The target is a PEPxxWA-CTERM sorting domain-containing protein from Phenylobacterium, and the sequence shown may be one domain of it. The binder is a 92-residue minibinder.

Target sequence: MNLNMIGFAALFSAAVVASPASANFAVDTGMPLANDIQLSKSQSLAGYFTLASALEVSSVEGFISGLDSVGTITIYSDAAVPAASNTLFSANFAILSSAGAWQGVFGQKWKLAAGSYWVGFSNSGNGNFMKGFAPTPLPQYAFSTGSSWTLDDPSSAASAIGVRIDGNRYVAAVPEPASWTMMIAGFGAIGGVLRTRRRKAEVFLLAGAAGHGHSEGGLSV

Starting binder: LSLLRLSRRERRRIFRSRASSQLEHLARADGIPLASVGPGFSADSEPESDEEYSDLFASALQRFRDAGASQESLNEFQQLVFEILERAEAAQ

The two are predicted to dock like this:
Amino acid sequence: MNLNMIGFAALFSAAVVASPASANFAVDTGMPLANDIQLSKSQSLAGYFTLASALEVSSVEGFISGLDSVGTITIYSDAAVPAASNTLFSANFAILSSAGAWQGVFGQKWKLAAGSYWVGFSNSGNGNFMKGFAPTPLPQYAFSTGSSWTLDDPSSAASAIGVRIDGNRYVAAVPEPASWTMMIAGFGAIGGVLRTRRRKAEVFLLAGAAGHGHSEGGLSV
Amino acid sequence: LSLLRLSRRERRRIFRSRASSQLEHLARADGIPLASVGPGFSADSEPESDEEYSDLFASALQRFRDAGASQESLNEFQQLVFEILERAEAAQ
Repeated sequence: MNLNMIGFAALFSAAVVASPASANFAVDTGMPLANDIQLSKSQSLAGYFTLASALEVSSVEGFISGLDSVGTITIYSDAAVPAASNTLFSANFAILSSAGAWQGVFGQKWKLAAGSYWVGFSNSGNGNFMKGFAPTPLPQYAFSTGSSWTLDDPSSAASAIGVRIDGNRYVAAVPEPASWTMMIAGFGAIGGVLRTRRRKAEVFLLAGAAGHGHSEGGLSV
Repeated sequence: LSLLRLSRRERRRIFRSRASSQLEHLARADGIPLASVGPGFSADSEPESDEEYSDLFASALQRFRDAGASQESLNEFQQLVFEILERAEAAQ
């Protein structure tokens, strides 16, 4: 009995139980099928993904074939395309010679809030490929042949490289001291202005900092 | 190491033995049955090229991952394999 055509349609809210991508990957394109795309010194590849909740990423894998090399996996913050200025995390990994295998980084502790990101793959050598036609493609792909990135046609299954991302969900920290710090800093700034006179504060700040030592409870910033 | 005078075939055997021993150690540490990761580094057939060695390592890593290896163990195995391949290239 193959219930994938009927059972899955009925109860997707309860499908947390039936998460059919169920190797516990937070992102899983499935096994890419065909269309070797160059991953080389001159071409990097990326996929766009979304996290419904915060994730501490432990592994990032691409499906990579060809010769031995050194690859790099990079996580970029949300943007129209990847950009070096948007790099959040990056790590090198050994690309092992093969006809095709899931390869990447493991044992990472990369904390990502809920939201959207790019995962990029680059290569220090030549002679490697990533297959396309992943059965559960990411919403968007891109490639780079230089310093800039170009979006792939979103309808092109041939560009849909295989990506797997795993990690542990965590509760993102509430920005606790930021509110306190802003309130305390604001209060301190108002108090400082009233005491030190505005534009002449340069001399007063030097002497005032030493002489005013008012302890208004351990605030600062 | 003192591997400079050994044949390429004998160096491959030594390196394969190291990888097999480490894989067994890490599998036991993670509570993974050794049968689940396969006998891939036993001498059923000697790889004929460096590409065949790398394919054995890539396959072993994938099976170890699929068998539920911890992220720490996957990272340690990958680092050993990288070191082995670097040393094999340096010996040429």

The site is made mainly of strands. It includes the target's hydrophobic V70, A94 and L96, loop residue F106, and charged E61 and D68. The binder meets it with helices 2 and 3. Each trial is compared with the baseline, the best design up to that point. All structures and effects are computed, and none has been confirmed by experiment.

## Trial 1

Substituting F to I at position 82 and L to I at position 85, both in helix 3, increases predicted affinity. I82 keeps the phenylalanine's contacts with target V70 and A94 and adds N92 and F93. I85 settles against target D68, S69 and V70, whereas leucine only grazed D68 and L96. Branched aliphatic side chains appear to fit these strands well, although neither substitution is isolated. Both enter the baseline.

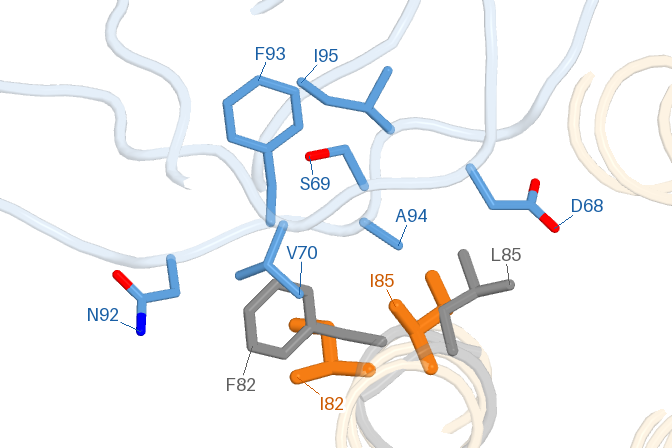
F to I at position 82 and L to I at position 85 near target D68–V70 and N92–I95, with the old binder overlaid on the new pose (old side chains gray, new orange, target blue). Dashes in these pictures mark polar contacts in a single prediction; the description keeps to bonds found in a majority of the models.

## Trial 2

V to L at position 81 is favored by the calculation. Valine touches target A94 and L96; leucine keeps only L96, while binder I85 picks up A94. The longer side chain may let the neighbors share this hydrophobic patch more effectively. L81 is carried forward.

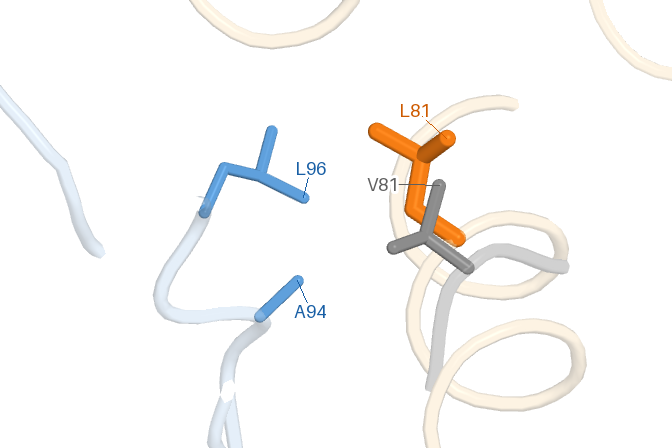
V to L at position 81, beside target A94 and L96.

## Trial 3

F to L at position 57 with Q to I at position 78 sharply decreases predicted affinity. The variant cannot be placed reliably on the target. In the baseline, binder F57 rests on target L96, while Q78 lies against target F93 and A94 and hydrogen-bonds to the A94 and G104 backbone. Isoleucine's side chain cannot form those bonds, a plausible cost. The baseline stands.

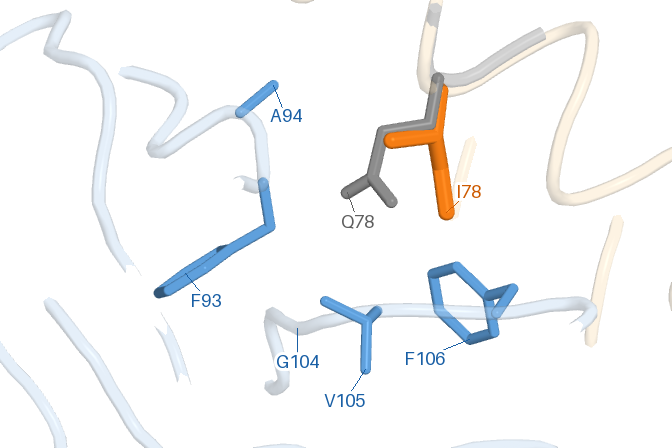
Q to I at position 78, overlaid on the earlier pose near target F93, A94 and G104–F106.

## Trial 4

Q to N at position 78 leaves predicted affinity essentially unchanged. The shorter amide gives up packing against target A94 but retains the F93 contact and the hydrogen bonds to the A94 and G104 backbone. The amide group seems more important than its exact reach. Q78 stays.

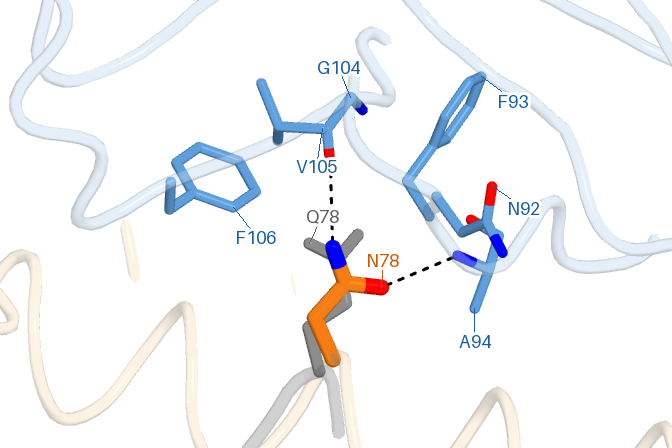
Q to N at position 78, among target N92–A94 and G104–F106.

## Trial 5

N to E at position 75 is computed to be unfavorable. Glutamate keeps the asparagine's contact with target F106 and adds G107, so lost contacts do not explain the result. Placing an unpaired charge against an aromatic ring may be costly. N75 is retained.

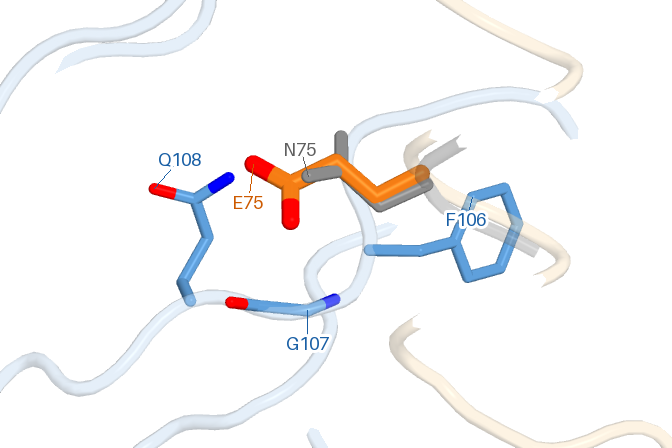
N to E at position 75, next to target F106, G107 and Q108.

## Trial 6

L to I at position 61 with Q to W at position 78 is strongly disfavored by the calculation. Position 61 remains marginal, close to target L96. W78 still hydrogen-bonds to the target's A94 and G104 backbone, but trades F93 for F106, and the binder shifts. The bulky ring may fit poorly despite those bonds, though I61 could contribute. Neither is kept.

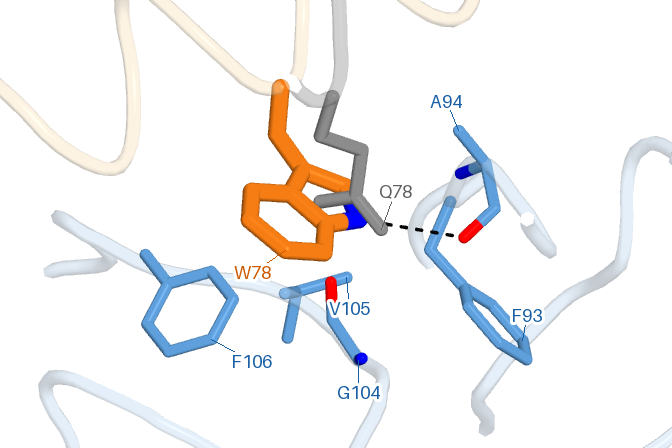
Q to W at position 78, with target F93, A94 and G104–F106.

## Trial 7

F to Y at position 57 together with Q to S at position 62 is expected to hurt. The tyrosine only brushes target L96, where phenylalanine made firm contact, and serine loses the glutamine's faint contact with target A101. A new salt bridge from binder E72 to target K109 evidently does not compensate. The baseline is unchanged.

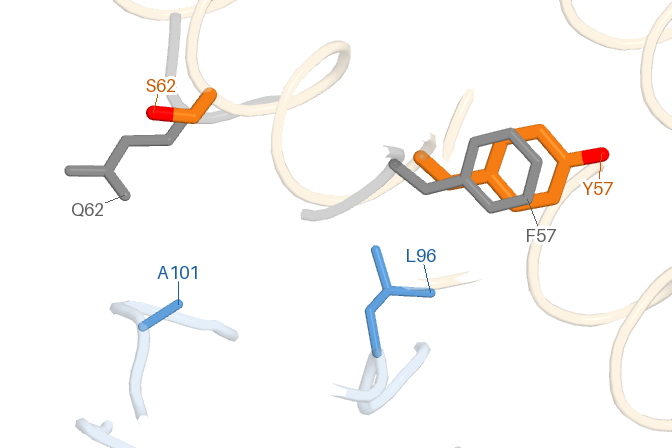
F to Y at position 57 and Q to S at position 62, near target L96 and A101.

## Trial 8

With E to W at position 51 and L to E at position 61, predicted affinity decreases steeply. W51 spreads over target S97, S98 and A99, where glutamate hardly reached S97. E61 of the binder, however, puts a charge where leucine sat near target L96 and F106. Binder Q78 also loses its F93 contact and G104 hydrogen bond, which may outweigh the added packing. Both substitutions are dropped.

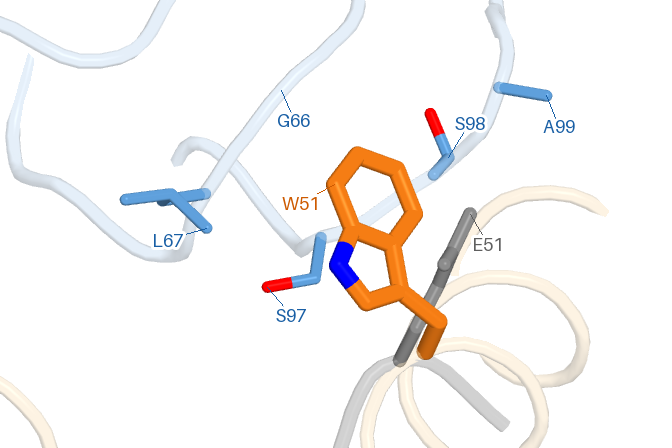
E to W at position 51, near target G66, L67 and S97–A99.

## Trial 9

Q to L at position 78 plus I to V at position 82 is computed to be highly unfavorable, and no reliable binding arrangement emerges. Leucine cannot replace the amide's hydrogen bonds to the target backbone, and valine offers less surface to target V70 and N92–A94. Either loss could matter, and the baseline stands.

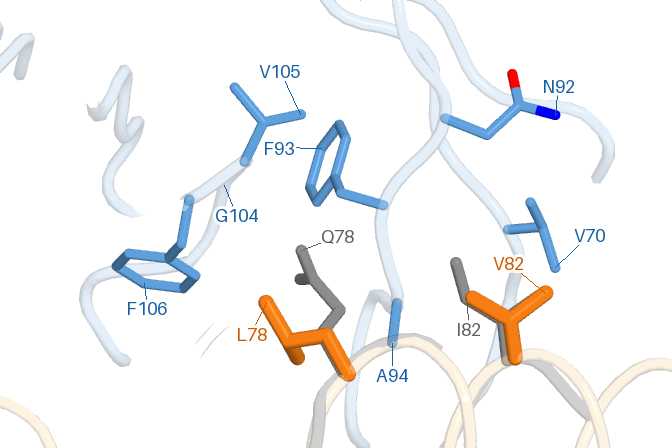
Q to L at position 78 and I to V at position 82, overlaid on the earlier pose near target V70, N92–A94 and G104–F106.

## Trial 10

I to V at position 85 with E to T at position 89 is computed to be roughly neutral. V85 keeps target D68 and S69 but lets go of V70 and A94, while T89 loses the glutamate's weak contacts with D68 and S69. This end of helix 3 may tolerate smaller residues, or the effects may cancel. Neither is adopted.

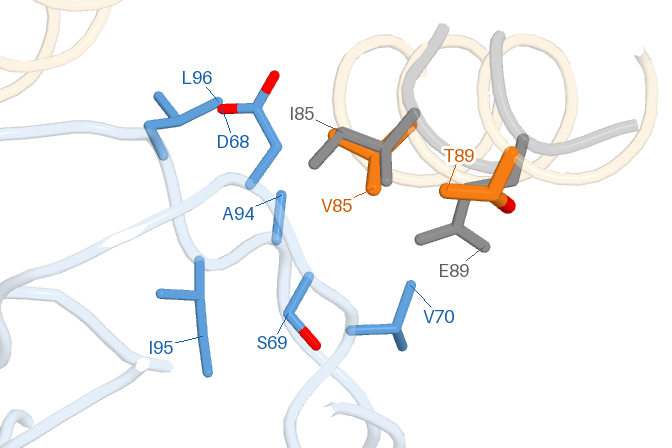
I to V at position 85 and E to T at position 89, beside target D68–V70 and A94–L96.

## Trial 11

Q to L at position 71 and Q to G at position 78 are together expected to hurt substantially. L71 still touches target S58, but loses the F106 contact and the hydrogen bond to the G107 backbone. G78 makes no lasting contact. Removing both amides probably loosens helix 3 from the target backbone, so the glutamines stay.

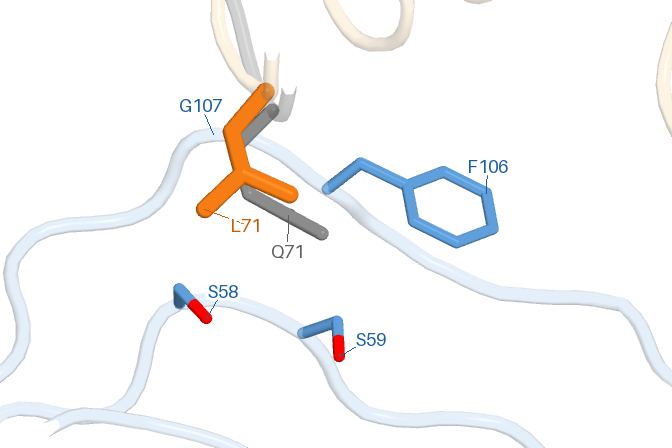
Q to L at position 71, near target S58, S59, F106 and G107.

## Trial 12

Q to R at position 62 with E to K at position 89 is expected to help. R62 has no stable partner in this structure, losing the slight contact with target A101. K89 lies loosely near target D68 and S69, as glutamate did, and approaches V70, S124 and G125. The binder shifts, bringing its L61 onto target L96. Reversing the charge near acidic D68 is a possible, unisolated explanation. Both join the baseline.

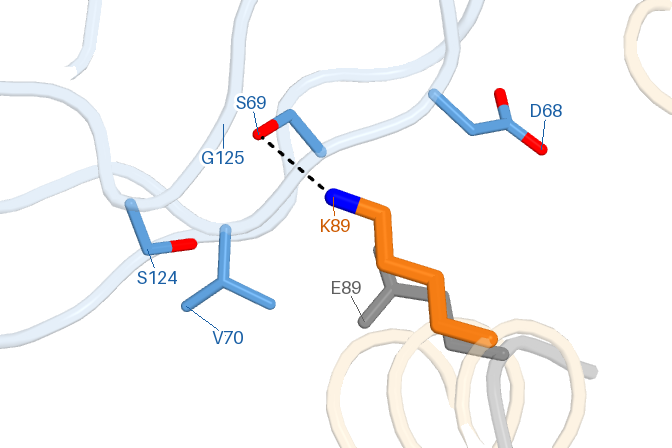
E to K at position 89, with target D68–V70, S124 and G125.

## Trial 13

L to A at position 81 with I to P at position 82 is heavily disfavored, leaving the binder's placement uncertain. The original side chains cover target L96, V70 and N92–A94. Alanine removes hydrophobic bulk, and proline probably distorts helix 3 as well. Both are discarded.

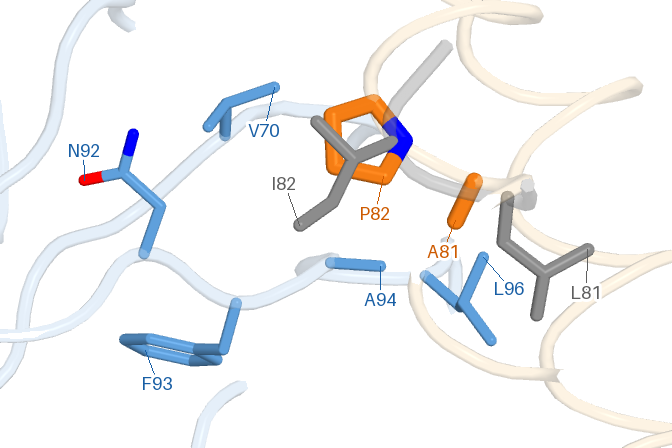
L to A at position 81 and I to P at position 82, overlaid on the earlier pose near target V70, N92–A94 and L96.

## Trial 14

Predicted affinity increases with A to G at position 58 and E to R at position 86. Glycine weakens the contact with target L96, and arginine rests on target V70 as glutamate did, so local contacts do not explain the gain. It may come from a shift in pose that brings binder E51 and S54 against target L67, and E51 against S98. Both substitutions are carried forward.

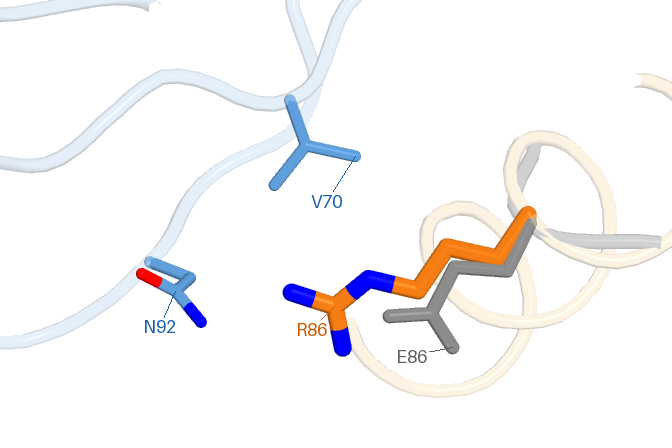
E to R at position 86 near target V70 and N92, with the old binder overlaid on the new pose.

## Trial 15

F to L at position 57 with Q to N at position 78 has no clear computed effect. Either residue at position 57 only skims target L96, and N78 again preserves the F93 contact and backbone hydrogen bonds. Tolerance of L57 here points to I78 as the likelier problem in trial 3, although the baseline has since changed. Neither is kept.

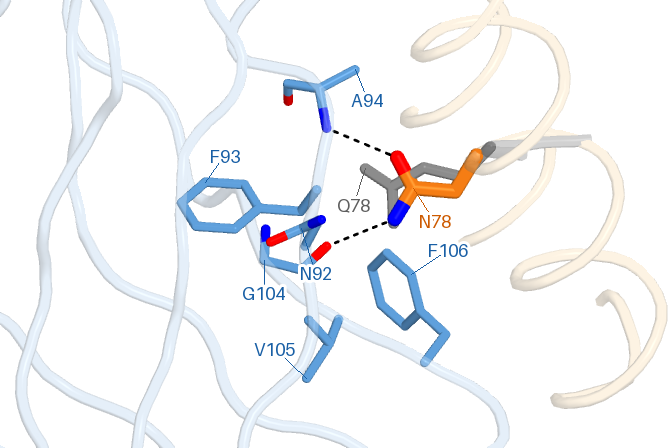
Q to N at position 78, shown with target N92–A94 and G104–F106.

## Trial 16

R to L at position 65, in helix 2, markedly decreases predicted affinity. Despite lying near the like-charged target R164, arginine forms a salt bridge with target E61, hydrogen-bonds to the W102 backbone and leans on F106. Leucine makes only glancing contacts with target S58, S59, F106 and G107, and the binder shifts. The lost polar anchoring is the likely cause. R65 stays.

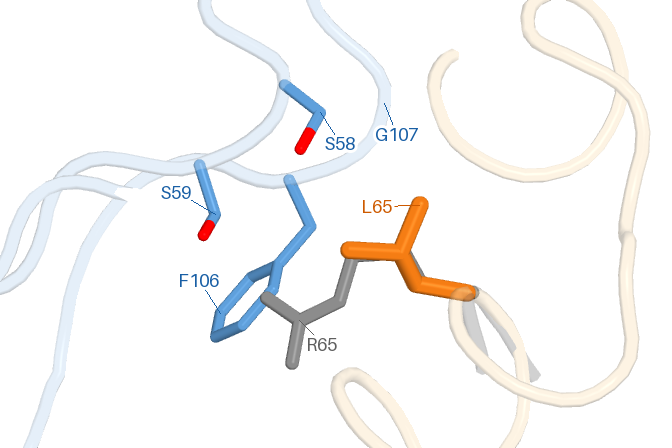
R to L at position 65 near target S58, S59, F106 and G107, with the old binder overlaid on the new pose.

## Final design

The best design is the baseline from trial 14, which is strongly favored over the start and has a confidently predicted interface. It carries G58, R62, L81, I82, I85, R86 and K89.

Final binder: LSLLRLSRRERRRIFRSRASSQLEHLARADGIPLASVGPGFSADSEPESDEEYSDLFGSALRRFRDAGASQESLNEFQQLLIEIIRRAKAAQ

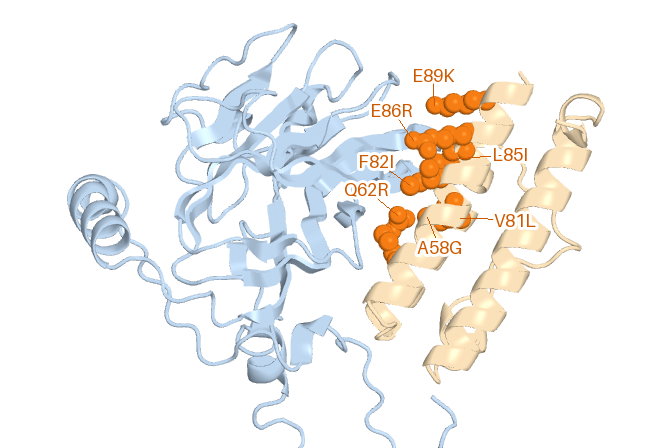
The final complex, with the target pale blue, the binder pale orange and side chains that differ from the start as orange spheres.

## What the predictions favor

The predictions favor aliphatic side chains on helix 3: leucine at position 81 against target L96, isoleucine at 82 against V70 and N92–A94, and isoleucine, or possibly valine, at 85 along D68–V70. Polar anchors accompany them. Position 65 favors arginine, paired with target E61, and position 78 favors an amide, Q or N, bonded to the A94 and G104 backbone. Binder Q71, L74 and N75 surround target F106.

On helix 2, binder S54 and D55 hydrogen-bond to target D68 and S98, respectively. Basic residues at 62, 86 and 89 and glycine at 58 are favored only as parts of paired substitutions. In the final structure, R62 hydrogen-bonds to target S97 and the L96 backbone, and K89 to the D68 backbone.

The calculations argue against leucine at 65 and glutamate at 75. From paired substitutions, they also caution against nonamide residues at 78, leucine at 71, glutamate at 61, and alanine at 81 with proline at 82. Added contacts do not by themselves ensure higher predicted affinity.